# Designing an antibody Fv against a Desulfurellales protein

The target was a cytoplasmic protein from Desulfurellales, or possibly one domain of it. Its site combined charged helices with an adjoining, largely nonpolar loop.

Target sequence: MKTLFYVLKDPSNTMDYYHLFLNVKDLRKKNYDVKIILEGYATSVVQKMSDKNHPLNAAYEDIKGSIVAVCKGCAIATKSLEAAEAQGLPVIGNLDNHVALEPFIKDGYNIIVF

Starting Fv: VH: EVQLQESGPSLVKPSQTLSLTCSVTGDSDTSDGLSWIRKFPGNKLEYMGYINYDDSTSYHPSLKSRISITRDTSKNQHYLQLSSVTTEDTATYYCANRALDYWGEGTLVTVSA VL: DIVLTQSPATLSVTPGDSVSLSCRASQSIESKLHWYQQKSHESPRLLIKYADDLESGIPSRFSGSGSGTDFTLSINSVETEDFGMYFCQQRKKMPLTFGGGTKLEIK

Backbone model:
Amino acid sequence: MKTLFYVLKDPSNTMDYYHLFLNVKDLRKKNYDVKIILEGYATSVVQKMSDKNHPLNAAYEDIKGSIVAVCKGCAIATKSLEAAEAQGLPVIGNLDNHVALEPFIKDGYNIIVF
Amino acid sequence: EVQLQESGPSLVKPSQTLSLTCSVTGDSDTSDGLSWIRKFPGNKLEYMGYINYDDSTSYHPSLKSRISITRDTSKNQHYLQLSSVTTEDTATYYCANRALDYWGEGTLVTVSA
Amino acid sequence: DIVLTQSPATLSVTPGDSVSLSCRASQSIESKLHWYQQKSHESPRLLIKYADDLESGIPSRFSGSGSGTDFTLSINSVETEDFGMYFCQQRKKMPLTFGGGTKLEIK
């Protein structure tokens, strides 16, 4: 089973992100192929939740391996580009500086917009 | 379990191009991308650069004019090329994942006339 | 580039001793410091993430502390397999940089 979370929500929505991370963790435990794309304001998650004092830091670190792409154009706008690169997260801009979804659709991912 | 192994010539002459291959085996997730790191004599480590799944790259500024990182997904191989080498490029070269928690065994490359 | 300065360069100890290794950053890196071990003829091995998060499979005698610019790796009761090189690495800013290393050797 192939699941892609296309994540757009502002990381100030900590309760929403808690539920996202909880489900990502559960699906990974159940051997789903789970991928996360960070777009828009969600690209700032990599900056804000990498802080050890952030209440979701531990949950973020647990699921960080599922992040397949951080949108390059959006990460520049949210000043999160360097944080994504330094953490070893893929910064992707293969659709006019943004993340193309077609490769994942072609590969059979069920896409959930968050 | 992912395994990374570097291969290539151990001796390269000055002004030539250093070419290395990193072979990826096991339960590999290529979405993480791959990094190259080198360790000089005297234990100095340098992060050289990385490649992502869309073939985009990022390189250490001091190497940008001489380095090329590429991959062939059909072979599960990644490649490092470093042009115009000098004796200062003598080092042990490693490939590793982007998080730097899986490293290859390393291969010593000596640049000497 | 962020410069990481490790001290001492060499630390000679007897098995059973407790030791501390220092890493100092040229500017604040918050808690974004990792510690690696490298034994002779081996690849670097990740010990500690983000100053104090012990990597899975690493013995609990290893611990890390610090934030900002001053960081410490501590080994409680050194064992014979602990001898080798120790490197700190920052992950705050590109390019990623490493410290010059501390050699832990038998007295």
């Amino acid at each position: 089973m192939k699941t892609l979370f296309y994540v757009l929500k502002d990381p100030s929505n900590t309760m929403d992100y808690y539920h996202l991370f909880l489900n990502v963790k559960d699906l990974r435990k159940k051997n789903y192929d789970v991928k996360i794309i960070l777009e828009g304001y969600a690209t700032s998650v990599v900056q804000k939740m990498s802080d050890k004092n952030h209440p979701l830091n531990a949950a973020y670190e647990d699921i960080k391996g599922s992040i397949v792409a951080v949108c390059k154009g959006c990460a520049i706008a949210t000043k999160s580009l360097e944080a994504a690169e330094a953490q070893g997260l893929p910064v992707i801009g293969n659709l006019d500086n943004h993340v193309a979804l077609e490769p994942f659709i072609k590969d059979g991912y069920n896409i959930i917009v968050f | 379990e992912v395994q990374l192994q570097e291969s290539g010539p151990s001796l390269v002459k000055p002004s030539q191009t250093l070419s290395l291959t990193c072979s990826v085996t096991g339960d590999s997730d290529t979405s993480d991308g791959l990094s190259w790191i080198r360790k000089f004599p005297g234990n100095k480590l340098e992060y050289m650069g990385y490649i992502n799944y869309d073939d985009s790259t990022s390189y250490h500024p001091s190497l940008k004019s001489r380095i090329s990182i590429t991959r062939d997904t059909s072979k599960n191989q990644h490649y490092l090329q470093l042009s115009s080498v000098t004796t200062e490029d003598t080092a042990t070269y490693y490939c590793a994942n982007r998080a730097l928690d899986y490293w290859g065994e390393g291969t010593l490359v000596t640049v000497s006339a | 580039d962020i410069v990481l300065t490790q001290s001492p360069a060499t630390l000679s100890v007897t098995p059973g001793d407790s030791v501390s290794l220092s890493c100092r950053a040229s500017q604040s890196i918050e808690s974004k410091l990792h510690w690696y071990q490298q034994k002779s003829h081996e690849s670097p091995r990740l010990l500690i993430k983000y100053a104090d998060d012990l990597e899975s499979g690493i013995p609990s005698r290893f611990s890390g502390s610090g934030s900002g610019t001053d960081f410490t790796l501590s080994i409680n009761s050194v064992e014979t397999e602990d001898f080798g090189m120790y490197f700190c690495q920052q992950r705050k800013k590109m390019p990623l940089t490493f410290g010059g290393g501390t050699k832990l050797e038998i007295k």

Numbering is sequential along each chain; antibody residues are marked VH or VL, and unmarked residues belong to the target. All structures and binding effects described here came from computation, not experiment. Each mutant was compared with the parent sequence, the best design at that point.

## 1. VH position 99

Replacing VH Ala99 with Arg gave a mutant expected to be a stronger binder. Alanine had made no steady contact, whereas arginine packed on Gly88, probably because its longer side chain could span the gap. This became the parent sequence.

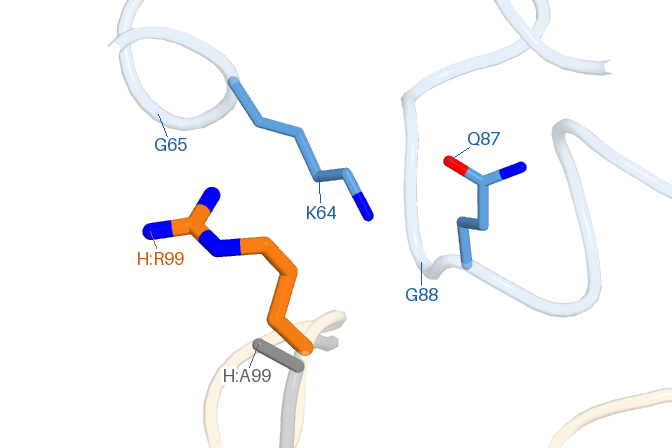
VH Ala99 to Arg near Lys64 and Gly88, with the old side chain gray, the new one orange and target residues blue. In every panel, a dashed line is a polar contact in that particular model; the text goes by what most predictions agree on, which may be fewer bonds.

## 2. VH positions 32, 33 and 98

For VH Asp32 to Pro, Gly33 to Arg and Arg98 to Gly, the predicted effect was positive. Positions 32 and 33 had lacked steady contacts. Now proline packed on Val68 and Pro90, while arginine formed a salt bridge with Glu85, hydrogen-bonded to the Leu89 backbone and lay against Gly88 and Pro90.

These gains apparently outweighed the losses, which included the hydrogen bond from VH Arg98 to the Glu85 backbone and the packing of VH Arg99. All three replacements were carried forward.

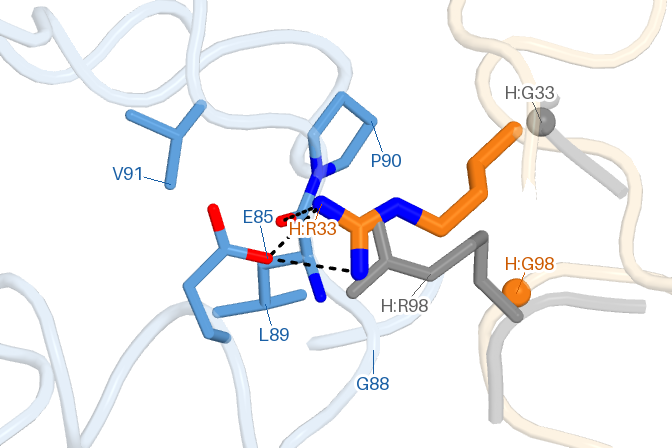
VH Gly33 to Arg and Arg98 to Gly beside Glu85, Gly88, Leu89 and Pro90.

## 3. VH positions 32, 52 and 99

VH Pro32 to Glu, Asn52 to Leu and Arg99 to Trp were together expected to give a much weaker binder. Glutamate lost proline's nonpolar contacts. Leucine still packed on the loop, but could not reproduce asparagine's hydrogen bond to the Val91 backbone. Tryptophan settled against Lys64, Gly65 and Gln87 through Leu89, which arginine only grazed, yet VH Arg33 lost its salt bridge.

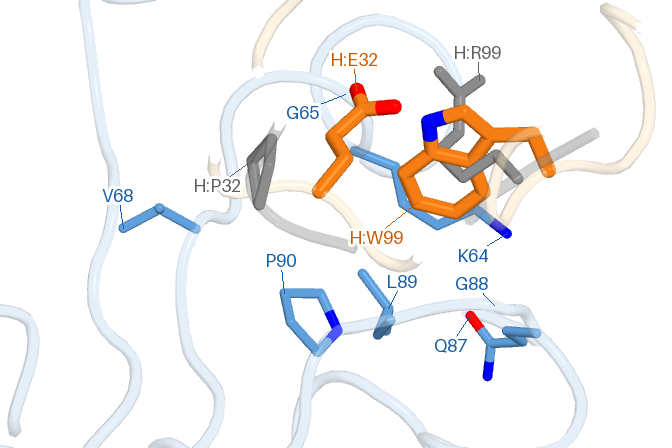
VH Arg99 to Trp and Pro32 to Glu with Lys64, Val68, Gly88 and Pro90.

## 4. VH position 50 and VL positions 31 and 96

Combining VH Tyr50 to Val with VL Ser31 to Thr and Leu96 to Met had a strongly negative predicted effect. Valine, short and without a hydroxyl, lost tyrosine's packing and hydrogen bond with Glu85. Threonine, like serine, only brushed Lys52, and methionine met Ala86 more loosely than leucine had. The VH Arg33 salt bridge also disappeared.

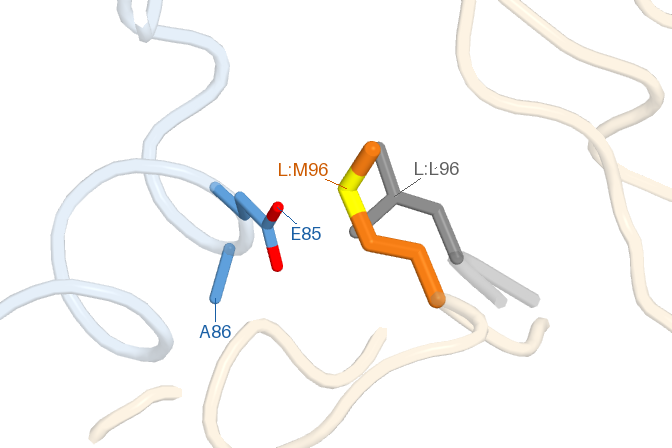
VL Leu96 to Met beside Glu85 and Ala86.

## 5. VL position 93

VL Lys93 to Arg left predicted binding about the same. Both long, basic side chains packed on Glu82, so the exchange offered little that was new. The parent sequence was retained.

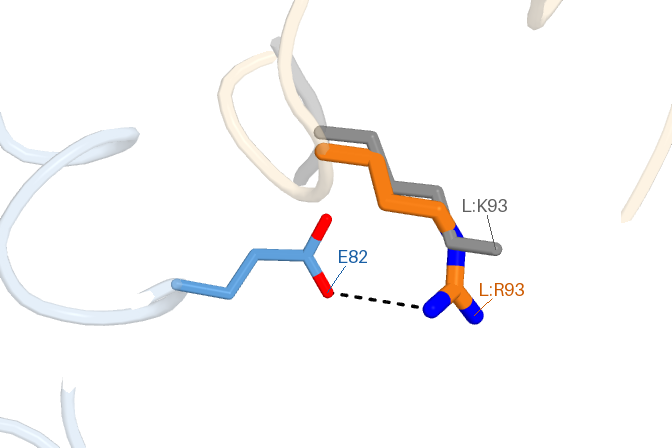
VL Lys93 to Arg beside Glu82.

## 6. VH positions 52 and 54 and VL position 52

With VH Asn52 to Asp, VH Asp54 to Leu and VL Asp52 to Ser, the Fv was expected to be a far weaker binder. The original residues had supplied, respectively, the Val91 backbone hydrogen bond, packing on Ile92 and Asn94, and a salt bridge with Lys52. The mutant could not be placed reliably on the target, so the cause remained uncertain.

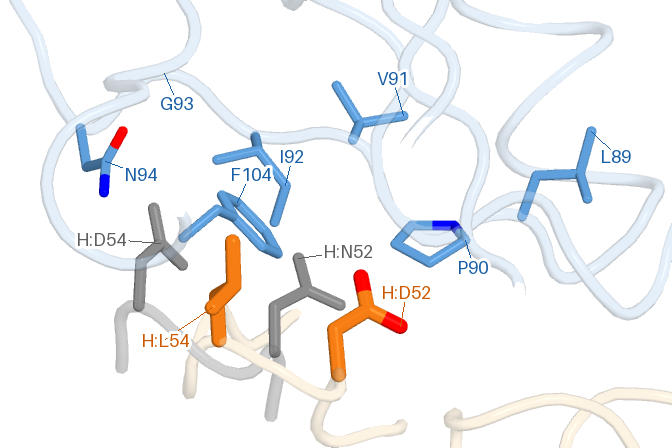
VH Asn52 to Asp and Asp54 to Leu near Pro90, Val91, Ile92 and Asn94.

## 7. VL positions 31, 50 and 96

The predicted effect of VL Ser31 to Gly, Tyr50 to Gly and Leu96 to Tyr was roughly neutral. Neither glycine held a steady contact, so the links from VL Tyr50 to Lys52, Glu61 and Lys64 vanished. The new tyrosine exchanged leucine's packing on Ala86 for a hydrogen bond to Glu85, which may have compensated. The parent sequence stood.

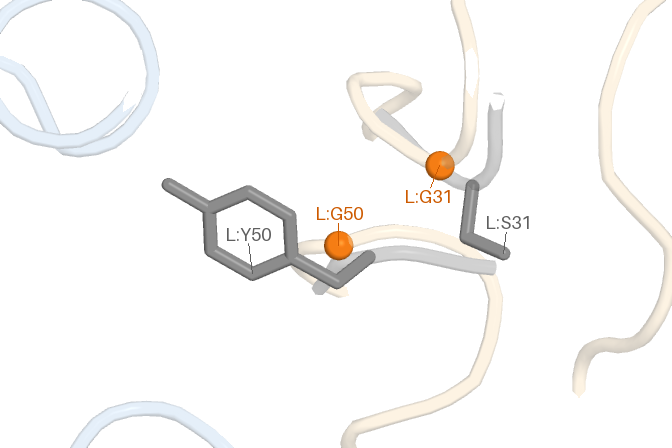
VL Tyr50 to Gly and Ser31 to Gly, with the old binder laid onto the new pose and no target residue close enough to draw.

## 8. VH position 50

On its own, VH Tyr50 to Glu had a large negative predicted effect. The packing and hydrogen bond with Glu85 were lost, and glutamate found no steady partner. A carboxylate would be a poor neighbor for Glu85, but the similar result in the valine mutant suggested that losing the phenol ring mattered in itself.

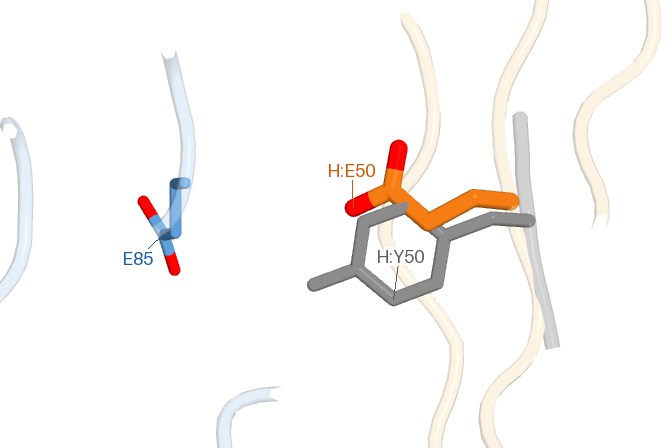
VH Tyr50 to Glu beside Glu85.

## 9. VH positions 54 and 99 and VL position 31

A much weaker binder was expected from VH Asp54 to Met, VH Arg99 to Ser and VL Ser31 to Asp. Methionine preserved the packing on Ile92 and Asn94, serine lost arginine's faint contacts, and the new aspartate packed on Lys52. These modest changes explained little, but elsewhere VH Pro32 left Val68 and VH Arg33 lost its salt bridge and its packing on Pro90.

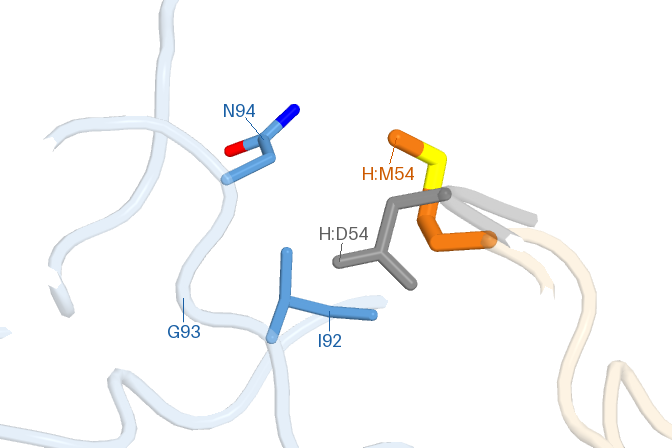
VH Asp54 to Met near Ile92, Gly93 and Asn94.

## 10. VH position 50 and VL positions 50 and 53

VH Tyr50 to Thr, together with VL Tyr50 to Asp and Asp53 to Glu, had a strongly negative predicted effect. Threonine lost contact with Glu85, as did the VH Arg33 salt bridge. VL Asp50 kept a backbone hydrogen bond with Lys52 but brought negative charge close to Glu61, probably unfavorably. VL Glu53 preserved the salt bridge with Lys52.

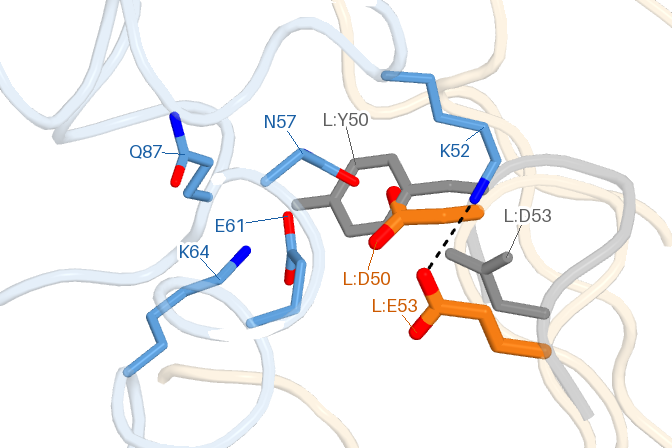
VL Tyr50 to Asp and Asp53 to Glu near Lys52, Glu61 and Lys64.

## 11. VH position 53

The VH Tyr53 to Val mutant was expected to be a much weaker binder. The aromatic ring had covered Val68, Ala69, Ile92 and Phe104, whereas valine only just reached Ile92. This nonpolar patch seemed to need size as well as hydrophobicity. Neighboring contacts of VH Pro32 and Arg33 were lost too.

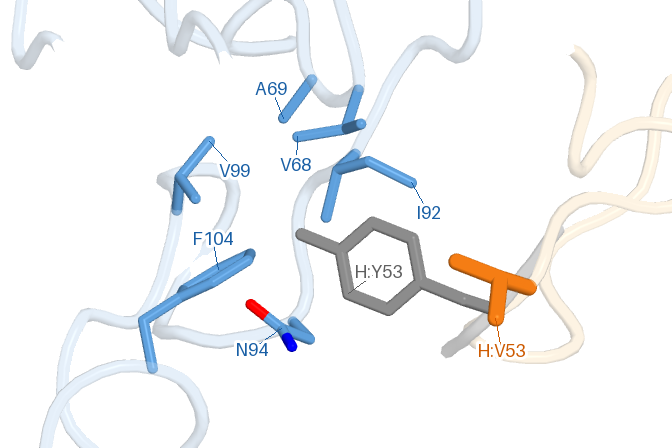
VH Tyr53 to Val among Val68, Ala69, Ile92 and Phe104.

## 12. VL position 92

For VL Lys92 to Leu, the predicted effect was large and negative. Both residues merely skimmed Glu82 and Ala86, so their own contacts did not explain it. Removing positive charge near an acidic helix may have contributed, since Glu85 lost its salt bridge with VH Arg33 and its packing with VH Tyr50.

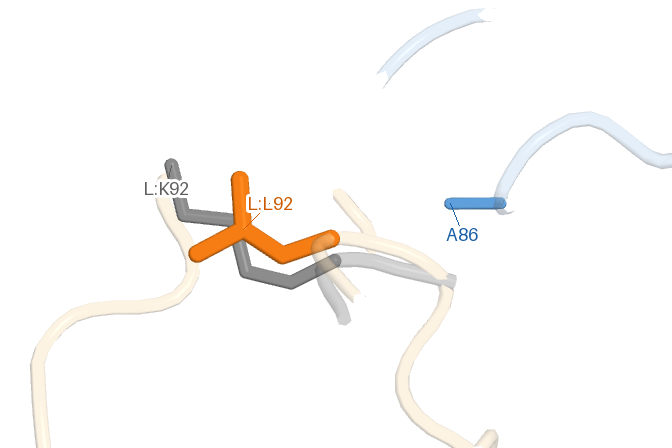
VL Lys92 to Leu beside Ala86.

## 13. VH positions 29 and 30 and VL position 31

VH Asp29 to Met, VH Thr30 to Ser and VL Ser31 to Asp produced a mutant expected to be a stronger binder. Methionine reached Phe104, extending the nonpolar interface where aspartate had no steady contact. Position 30 stayed unengaged. VL Asp31 turned a glancing contact with Lys52 into packing and a salt bridge.

That aspartate had also appeared in mutant 9, so it did not guarantee a gain. All three replacements entered the parent sequence, although VH Asp27 now lay near the like-charged Asp33.

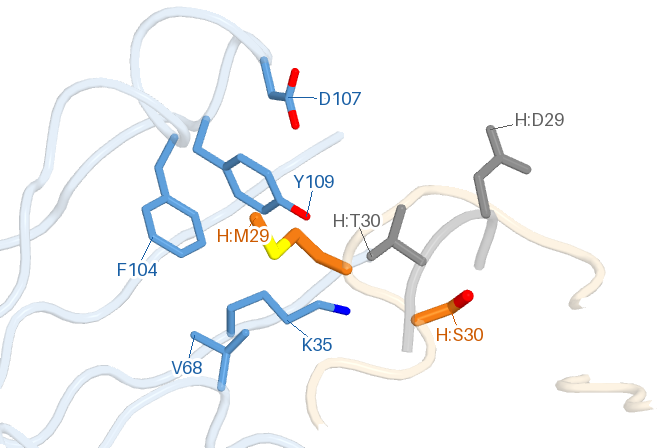
VH Asp29 to Met and Thr30 to Ser near Val68, Phe104 and Tyr109, with the old binder laid onto the new pose.

## 14. VH position 27

VH Asp27 to Ser made essentially no predicted difference. Serine removed the like-charge approach to Asp33 and made no steady contact, suggesting that the repulsion had cost little. It was not adopted.

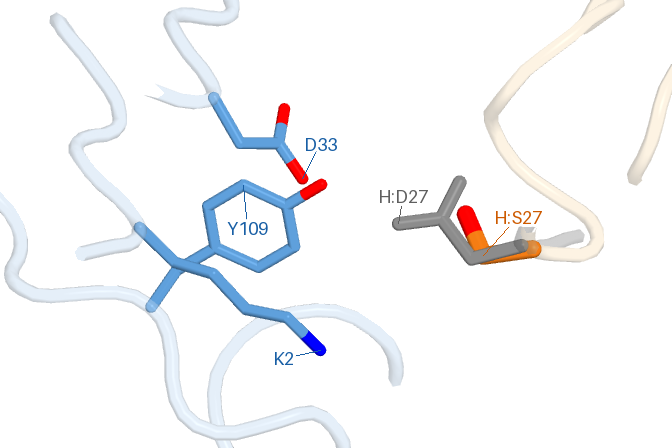
VH Asp27 to Ser near Lys2, Asp33 and Tyr109.

## 15. VL positions 31, 50 and 96

VL Asp31 to Gly, Tyr50 to Leu and Leu96 to Arg had a roughly neutral predicted effect. Glycine gave up the Lys52 salt bridge, and leucine traded tyrosine's contacts for slight ones with Ser50 and Gln87. VH Tyr50 also left Glu85. Arginine, replacing a faint contact with Ala86, hydrogen-bonded to the Glu85 backbone and perhaps offset these losses. The parent sequence was kept.

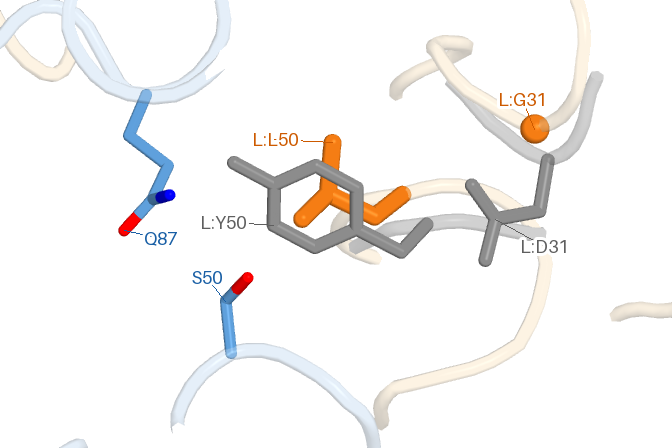
VL Tyr50 to Leu and Asp31 to Gly near Ser50 and Gln87, with the old binder laid onto the new pose.

## What the target favored

Mutant 13 was the best design, with a confidently modelled interface, and was expected to be a far stronger binder than the starting Fv.

Final Fv: VH: EVQLQESGPSLVKPSQTLSLTCSVTGDSMSSPRLSWIRKFPGNKLEYMGYINYDDSTSYHPSLKSRISITRDTSKNQHYLQLSSVTTEDTATYYCANGRLDYWGEGTLVTVSA VL: DIVLTQSPATLSVTPGDSVSLSCRASQSIEDKLHWYQQKSHESPRLLIKYADDLESGIPSRFSGSGSGTDFTLSINSVETEDFGMYFCQQRKKMPLTFGGGTKLEIK

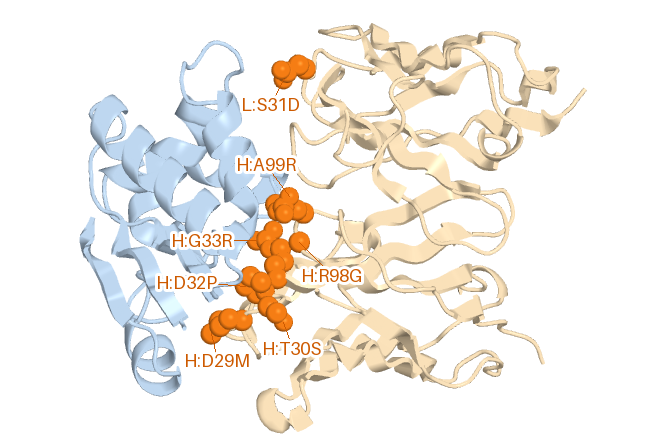
The final complex, with the target pale blue, the binder pale orange and side chains that differ from the start as orange spheres.

The predictions favored a basic side chain and an aromatic hydrogen-bond donor at Glu85, supplied by VH Arg33 and Tyr50. Most of the much weaker predicted binders had lost that arginine's salt bridge. The patch around Val68, Pro90, Ile92 and Phe104 favored nonpolar cover from the large ring of VH Tyr53, accompanied by VH Pro32 and Met29. VH Asn52 provided a polar partner for the Val91 backbone, and the long VH Arg99 reached Lys64.

Acidic residues at VL 31, 52 and 53 complemented Lys52, although VL 31 and 50 tolerated replacement when VL 96 also changed to hydrogen-bond with Glu85. The clearest changes to avoid, according to the predictions, were shrinking VH Tyr53, giving up the ring of VH Tyr50 and replacing the basic VL Lys92 with a nonpolar residue.